# Reading a nanobody interface with a DUF302 protein

The target is a DUF302 domain-containing protein from Campylobacterales.

Target sequence: MVYIEKSEKSVQEVVDKIQEIIPNYKFGVQHIHNIKETLISKGIDFKNECQVLDVCNPKVANEFLTTDMSLSSIMPCKISIYEEDGETLIAMNSLAQLVDDINPDLTDIAQTTQKTILEIIKEAI

Starting nanobody, numbered sequentially along the chain: QLQLVETGGGLVKPGGSLRLSCVVSGFTSGNYFMAWVRQAPGKELEWVSSINPGDGFAYYEDSVKGRFTISTDNAKNTLYLQMSSLKPEDTAVYYCARTRYFRSVDGITHWGQGTQVTVSS

The two are predicted to dock like this:
């Protein structure tokens, strides 16, 4: 399941706000993938803004990876901010569900982590 | 065809409790949330609570947090809203909804008929 939220801000405004507030939650943005710029650079006339943020809390990452390195396949967590039908939307896959499918022993940590990321998104939109 | 039927509304005194039910029939697959939304007289529609059927986790508007509980019974295809410590400002028509956005009224794809909740002395 994918969590989806709407914002009245532009895509760039949401991205900038997340970068501003995320350190307060002990997370950082490791990478920003500008999908529109990437597609245009490859000759595709893509119109919609779409930026994907790789976000990470190093302590949480260490807890996951020291228990189960296969969780590296779903990390870092991704926040997608994109345009659709003139709306700015924010999407995040359910980390709790993804982790439960791979290693249910870590579902409680994944739930707590997911709540924190959803709170970052709430403050930014 | 997806149908949502709410029941359980009524008149209750401040501090009282009610449990709303929503029987869901028809198509239920896809990326969606189940929600309760409400509209008080003369007010805009307000998101109250949502549940993600994929991970089972619930979310609440700040003014109802700690007083309301959303839940599901998958065997009965029923969504619930347990309301406690009811206040006069909770008076509204309550709607069960299927929604694309988990914390907004903007993404609602399907509605029930609504059930009236009145909190009055």
């Amino acid at each position: 399941m994918v969590y989806i939220e709407k914002s009245e801000k532009s895509v760039q405004e949401v991205v900038d706000k997340i970068q501003e507030i995320i350190p307060n939650y002990k997370f950082g943005v490791q990478h920003i993938h500008n999908i529109k710029e990437t597609l245009i650079s490859k000759g595709i006339d893509f119109k919609n803004e779409c930026q994907v943020l790789d976000v990470c809390n190093p302590k949480v990452a260490n807890e996951f990876l020291t228990t189960d390195m296969s969780l590296s396949s779903i990390m870092p967590c991704k926040i997608s901010i994109y345009e659709e039908d003139g709306e700015t939307l924010i999407a995040m896959n359910s980390l709790a569900q993804l982790v439960d499918d791979i290693n249910p022993d870590l579902t409680d940590i994944a739930q707590t982590t997911q709540k924190t990321i959803l709170e970052i998104i709430k403050e930014a939109i | 065809q997806l149908q949502l039927v709410e029941t359980g509304g009524g008149l209750v005194k401040p501090g009282g409790s009610l449990r709303l039910s929503c029987v869901v029939s028809g198509f239920t697959s896809g990326n969606y949330f189940m929600a309760w939304v409400r509209q008080a007289p003369g007010k805009e529609l307000e998101w109250v609570s949502s549940i993600n059927p994929g991970d089972g986790f619930a979310y609440y508007e700040d003014s109802v947090k700690g007083r309301f509980t959303i839940s599901t019974d998958n065997a009965k295809n029923t969504l619930y809203l347990q309301m406690s410590s009811l206040k006069p400002e909770d008076t509204a028509v309550y709607y069960c909804a299927r929604t694309r956005y988990f914390r907004s009224v903007d993404g609602i794809t399907h509605w029930g008929q609504g059930t009236q909740v009145t909190v009055s002395s």

Nothing here is measured in a lab: every structure and every outcome is a computed prediction.

## The CDR3 and CDR2 loops

The first mutant has glutamine in place of the binder's Phe102, and it comes out far behind the starting design in the prediction. In CDR3, Phe102 rests against the target's Tyr3, Glu5 and Leu118, while its backbone hydrogen-bonds to that of the target's Ile4, in a strand. With glutamine, the nanobody cannot be placed reliably. Glutamine could make the same backbone bond, so the missing aromatic ring is the likelier cause. The starting design remains the current lead.

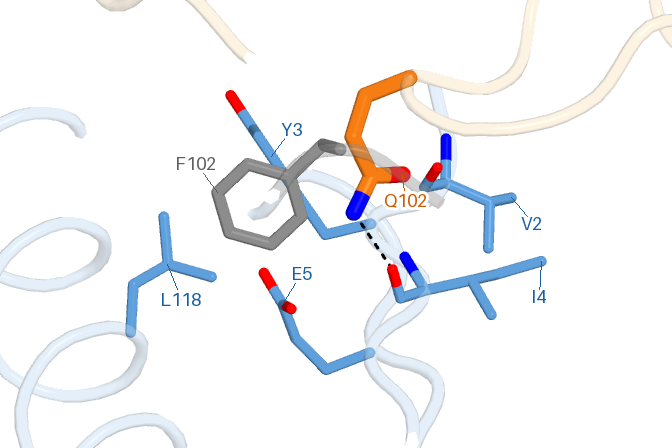
Glutamine in place of binder Phe102, near target Tyr3, Ile4, Glu5 and Leu118, with the old side chain gray, the new one orange and target residues blue. In every panel, a dashed line is a polar contact in that particular model; the description keeps to bonds found in a majority of the models.

Lysine in place of the binder's Asp55 also falls far behind. This CDR2 aspartate hydrogen-bonds to the target's Tyr3, Ser94 and Gln114, linking a strand, a loop and a helix. The mutant yields no trustworthy complex, but a long, positive side chain is plausibly a poor substitute for a compact hydrogen-bond acceptor.

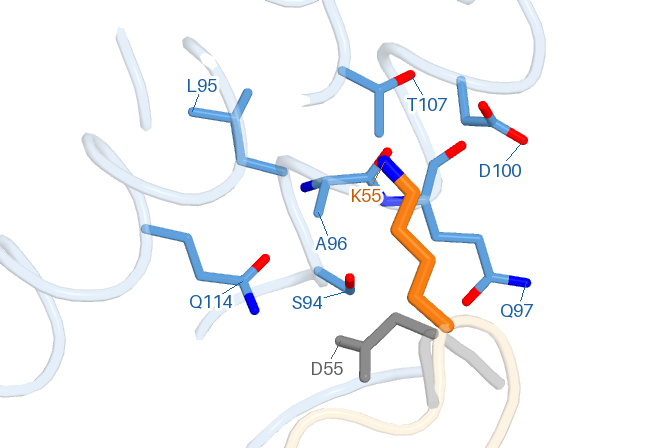
Lysine in place of binder Asp55, overlaid on the earlier design's pose, near target Ser94, Gln97 and Gln114.

With asparagine in place of the binder's Tyr101, the design trails the current lead by a wide margin. The tyrosine lies across the target's Ile4, Lys6 and Leu89, strand residues that offer hydrocarbon surface to its ring. Asparagine is probably too small and polar to cover this patch, though the mutant's position is too uncertain to inspect.

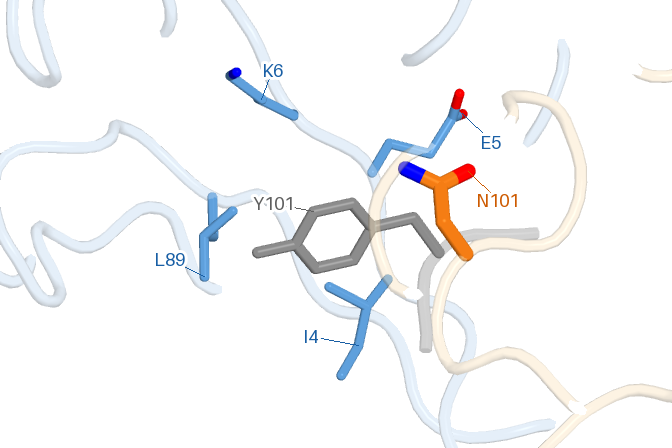
Asparagine in place of binder Tyr101, beside target Ile4, Glu5, Lys6 and Leu89.

Threonine in place of the binder's Asp55 comes out far behind, again without a dependable binding geometry. Threonine can form hydrogen bonds, but its single hydroxyl on a branched side chain seems unable to replace a carboxylate shared among the target's Tyr3, Ser94 and Gln114.

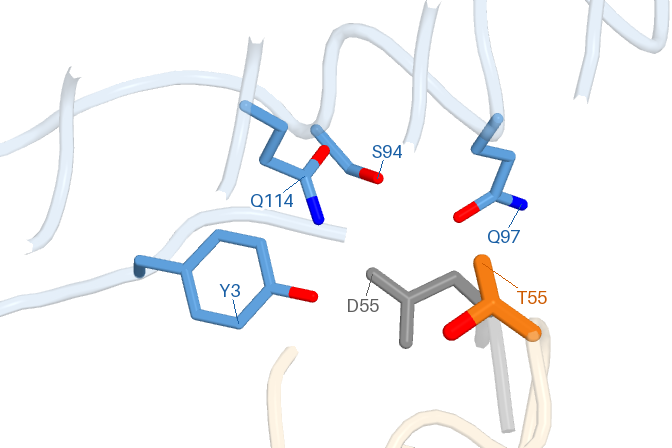
Threonine in place of binder Asp55, with target Tyr3, Ser94, Gln97 and Gln114.

Isoleucine in place of the binder's Arg100 puts the mutant far behind in the prediction. Arginine forms a salt bridge with the target's Glu84, which an uncharged side chain cannot do. No convincing complex emerges, suggesting that this charge pair helps hold CDR3 in position.

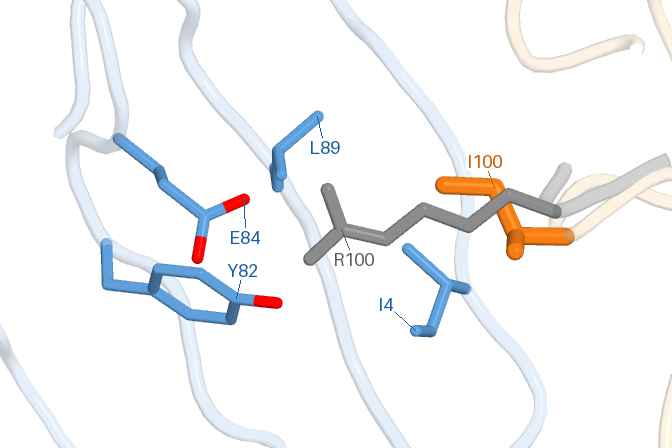
Isoleucine in place of binder Arg100, overlaid on the earlier design's pose, near target Ile4, Tyr82, Glu84 and Leu89.

Tryptophan in place of the binder's Arg103 comes out ahead. The arginine has mixed surroundings: it forms a salt bridge with the target's Glu5 and a hydrogen bond to the backbone of Leu118, but presses against the similarly charged Lys122. Tryptophan makes a backbone hydrogen bond to the target's Glu5 and spreads over Glu5, Leu118, Ile121, Lys122 and Ile125. Covering this largely nonpolar helix surface and removing the repulsion probably outweigh the lost salt bridge.

Elsewhere, the binder's Asn52 and Asp55 gain contact with target Gln97, and binder Phe57 meets target Tyr3, while binder Asn31 releases target Met1 and Val2. The Trp103 mutant becomes the current lead.

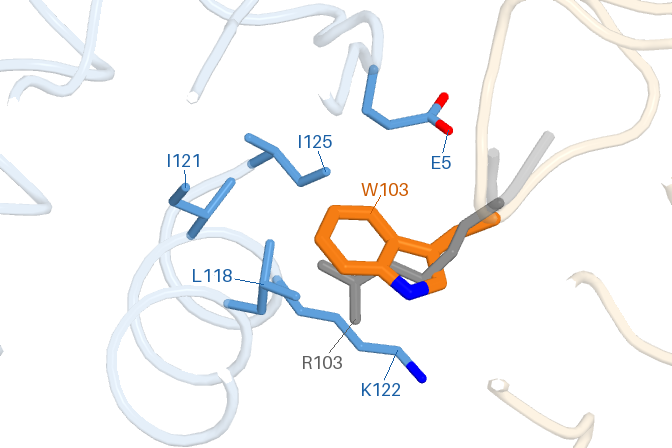
Tryptophan in place of binder Arg103, with target Glu5, Leu118, Ile121, Lys122 and Ile125.

## Around the target's N-terminal strand and neighbouring helices

The next mutant combines serine in place of the binder's Gly54, methionine in place of Asp55 and phenylalanine in place of Tyr59. It lands far behind the current lead. Ser54 only grazes the target, and Phe59 keeps the tyrosine's contact with target Lys122 while adding Glu119. Met55 gives up the aspartate's hydrogen bonds, lying instead against the target's Ala96, Gln97 and Asp100 with a backbone bond to Gln111. Hydrogen bonds from binder Asn52 to target Gln97 and from binder Ser104 to target Glu5 also disappear. The earlier mutants make losing Asp55 a reasonable suspect, but these mutations are not separated.

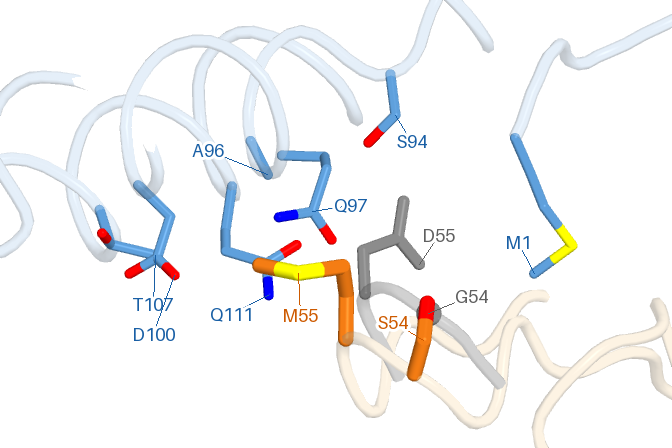
Methionine in place of binder Asp55 and serine in place of Gly54, near target Met1, Ala96, Gln97, Asp100 and Gln111.

Phenylalanine in place of the binder's Tyr101 comes out about level. Both rings touch the target's Ile4, Glu5, Lys6 and Leu89, although binder Phe57 loses contact with target Tyr3 in the mutant. Read alongside the asparagine result, this suggests that the ring matters and the hydroxyl adds little. The current lead keeps its tyrosine.

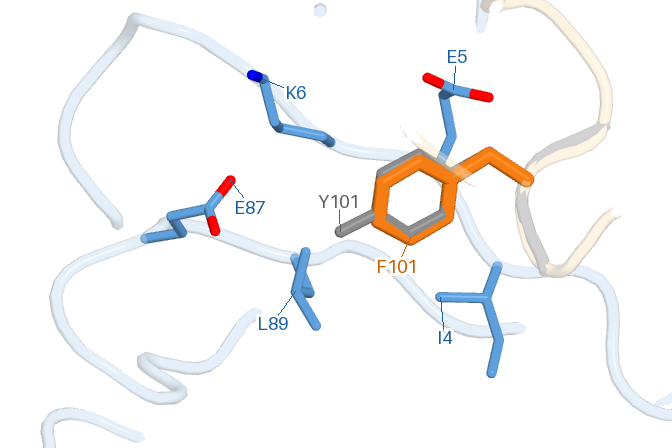
Phenylalanine in place of binder Tyr101, beside target Ile4, Glu5, Lys6 and Leu89.

Aspartate in place of the binder's Asn52 leaves the design behind the current lead. It preserves contact with the target's Met1 and the hydrogen bond to Tyr3, but drops the one to Gln97. Nearby, binder Asp55 loses its bonds to target Tyr3 and Ser94, so a second negative charge may be disturbing that network. Binder Asn31 regains target Met1 and Val2, while binder Phe33 slips off Val2.

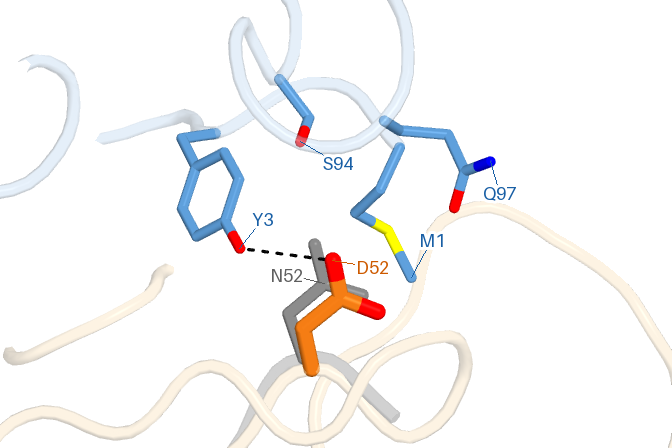
Aspartate in place of binder Asn52, with target Met1, Tyr3, Ser94 and Gln97.

Threonine in place of the binder's Gly54, serine in place of Thr99 and aspartate in place of Thr109 together come out ahead in the prediction. Where glycine hardly reaches the target's Gln97, Thr54 hydrogen-bonds to it and leans against Met1. Binder Asn31 recovers its contacts with target Met1 and Val2, including a bond to the Val2 backbone. In exchange, binder Phe33 leaves Val2, and binder Asn52 and Asp55 lose their contacts with Gln97.

Binder positions 99 and 109 make no consistent contact with the target before or after. Thr54 is thus the most visible explanation, but the other mutations could act through loop shape. All three pass into the current lead.

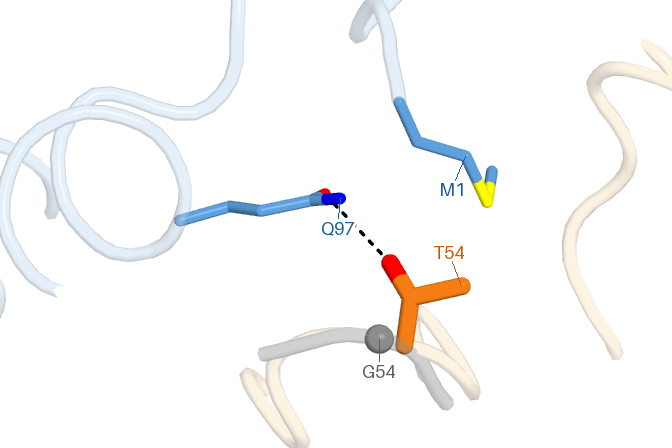
Threonine in place of binder Gly54, beside target Met1 and Gln97.

Serine in place of the binder's Tyr59 moves the design ahead. In the current lead, the tyrosine sits against the target's Glu119 and Lys122, whereas serine merely brushes Lys122. Binder Pro53 gains contact with target Met1, and binder Ser104 loses a hydrogen bond to target Glu5. These contacts do not clearly explain the gain. Ser59 is carried forward.

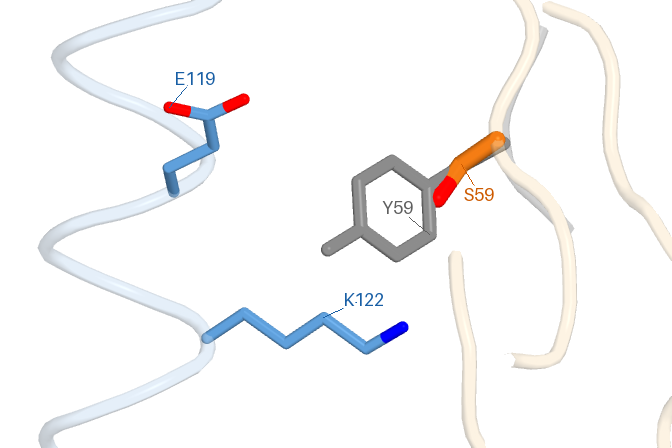
Serine in place of binder Tyr59, near target Glu119 and Lys122.

A mutant with valine in place of the binder's Tyr32, methionine in place of Asp55 and asparagine in place of Arg100 comes out far behind. Position 32 only skims the target's Met1 with either residue. Met55 again trades hydrogen bonds for contact with the target's Ala96, Gln97 and Asp100. Binder Asn100 loses the salt bridge to target Glu84 and scarcely reaches Ile4, while binder Pro53 and Thr54 come away from target Met1. Single mutations at 55 and 100 have each been costly, so either or both may contribute here.

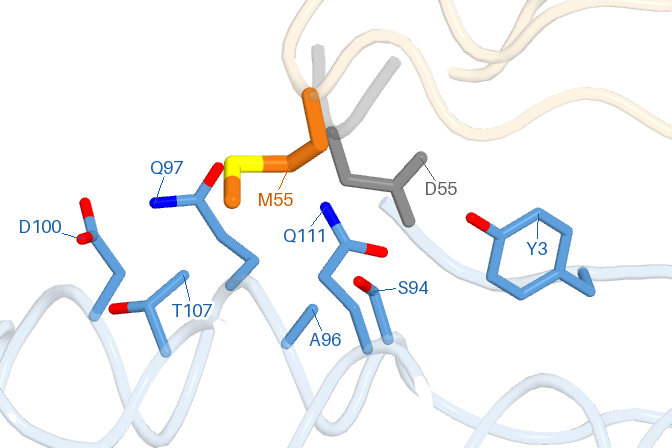
Methionine in place of binder Asp55, among target Tyr3, Ser94, Ala96, Gln97 and Asp100.

## The target surfaces around Glu5 and Tyr3

Arginine in place of the binder's Phe102 drops the design far behind the current lead. Here the phenylalanine rests on the target's Tyr3 and retains its backbone pairing with Ile4. Arginine, like glutamine, leaves the nanobody without a reliable placement. Both results point to a preference for a nonpolar ring over a flexible polar chain.

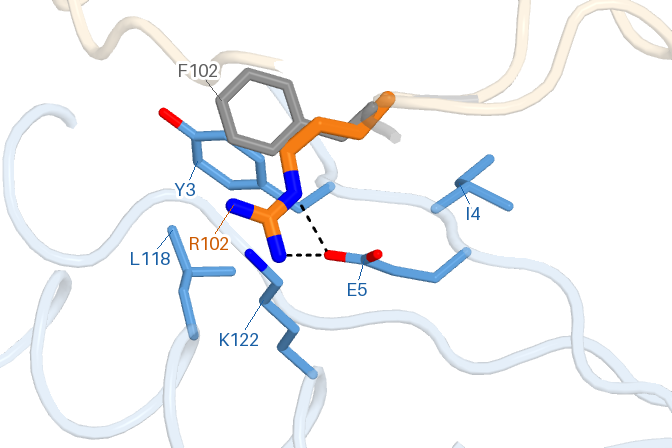
Arginine in place of binder Phe102, with target Tyr3, Ile4, Glu5, Leu118 and Lys122.

With phenylalanine in place of the binder's Ser104, the mutant comes out behind. The backbone hydrogen bond to the target's Glu5 survives, and the ring adds contact with Glu5 and Lys6, so the contacts alone do not account for the setback. One possibility is that the ring shields these charged residues from water without offering a polar partner.

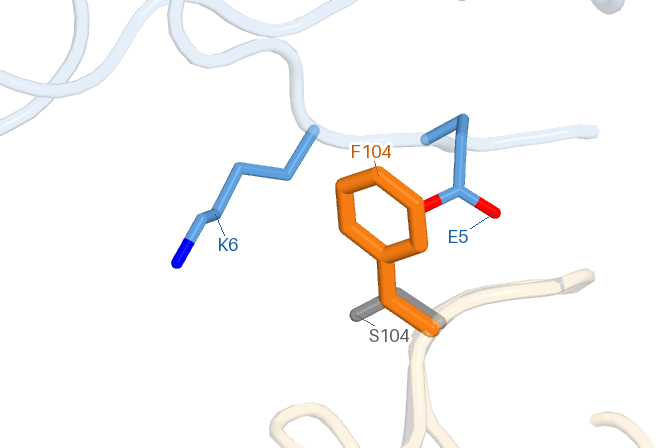
Phenylalanine in place of binder Ser104, beside target Glu5 and Lys6.

Isoleucine in place of the binder's Trp103 also trails in the prediction. It keeps the backbone bond to the target's Glu5 and still touches Glu5 and Lys122, but no longer reaches Leu118, Ile121 or Ile125. The binder's Tyr101 and Ser104 lose their contacts with target Glu5, and its Pro53 leaves target Met1. Being hydrophobic is apparently not enough without tryptophan's breadth.

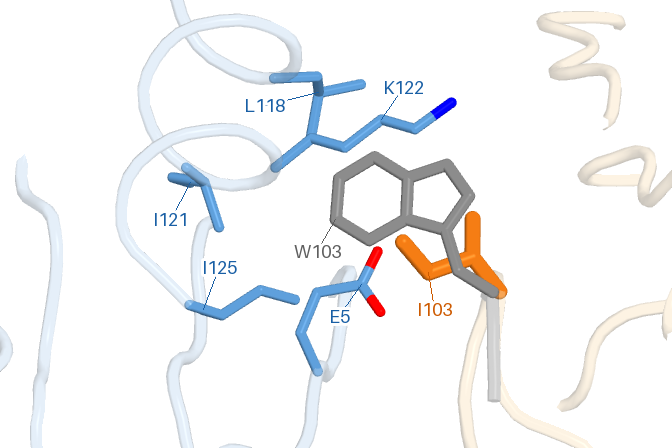
Isoleucine in place of binder Trp103, with target Glu5, Leu118, Ile121, Lys122 and Ile125.

Leucine in place of the binder's Asp55 comes out far behind. It resembles aspartate in shape, but its side chain cannot hydrogen-bond to the target's Tyr3, Ser94 or Gln114, and it settles against Ala96 and Gln97. Binder Thr54 also loses target Met1. The comparison suggests that the carboxylate's chemistry matters more than the space it fills.

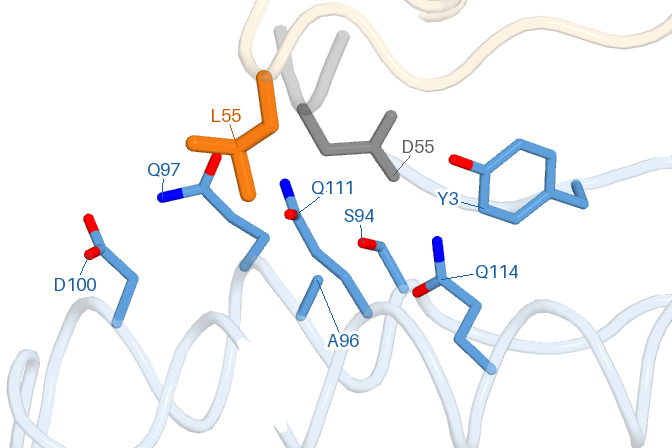
Leucine in place of binder Asp55, among target Tyr3, Ser94, Ala96, Gln97 and Gln114.

Asparagine in place of the binder's Trp103 falls a long way behind the current lead. It touches and hydrogen-bonds to the target's Glu5 but abandons the whole patch from Leu118 to Ile125. The binder's Pro53, Tyr101 and Ser104 lose the same contacts as with isoleucine, and a new backbone bond from binder Tyr60 to target Lys122 does not compensate. The larger setback fits a side chain that is both small and polar.

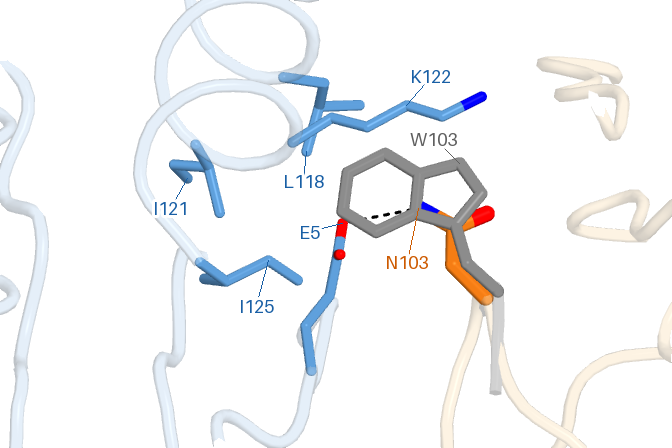
Asparagine in place of binder Trp103, with target Glu5, Leu118, Ile121, Lys122 and Ile125.

Serine in place of the binder's Asp55 comes out behind. It touches the target's Gln97 but makes none of the aspartate's hydrogen bonds, and binder Thr54 loses target Met1. Bonds do appear from binder Asn52 to target Gln97 and, as in the leucine mutant, from binder Ser104 to target Glu5. The penalty is milder than for the other replacements here, perhaps because a small, unbranched residue leaves its neighbours room to adjust. Asp55 stays.

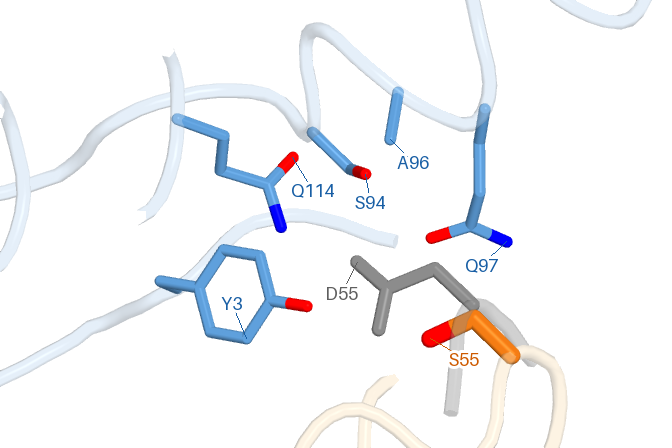
Serine in place of binder Asp55, among target Tyr3, Ser94, Ala96, Gln97 and Gln114.

## The interface as a whole

The best design has threonine in place of Gly54, serine in place of Tyr59, serine in place of Thr99, tryptophan in place of Arg103 and aspartate in place of Thr109. It comes out far ahead of the starting nanobody in the prediction, with a confidently modelled interface.

Final sequence: QLQLVETGGGLVKPGGSLRLSCVVSGFTSGNYFMAWVRQAPGKELEWVSSINPTDGFASYEDSVKGRFTISTDNAKNTLYLQMSSLKPEDTAVYYCARSRYFWSVDGIDHWGQGTQVTVSS

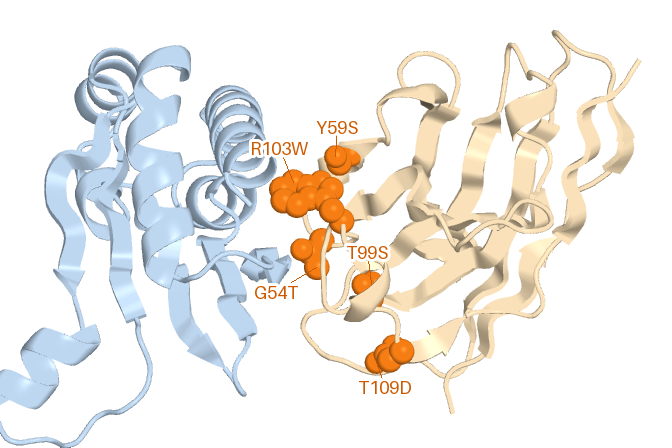
The whole final complex, with the target pale blue, the binder pale orange and the side chains that differ from the start as orange spheres.

The predictions favor a binder whose CDR3 runs along the target's N-terminal strand, with backbone hydrogen bonds from positions 102 to 104 to the target's Ile4 and Glu5. They favor an aromatic ring at 101, either tyrosine or phenylalanine, over target Ile4, Lys6 and Leu89, and phenylalanine at 102 against target Tyr3. At 103, tryptophan does best of the residues tried, reaching the target's Leu118, Ile121 and Ile125. Binder Arg100 supplies a positive partner for target Glu84. Binder Asp106 pairs with target Lys6, though no mutant tests it.

In CDR2, the predictions favor aspartate at 55 for its hydrogen bonds to the target's Tyr3, Ser94 and Gln114, with neutral asparagine nearby at 52. Serine is preferred to tyrosine at 59. Thr54 adds contact with target Met1, but is supported only in combination with Ser99 and Asp109.

The changes to avoid, by the same predictions, are replacing the binder's Asp55, adding a negative charge at 52, removing the positive charge at 100, swapping the rings at 101 or 102 for nonaromatic polar side chains, shrinking Trp103 and putting a bulky ring at 104.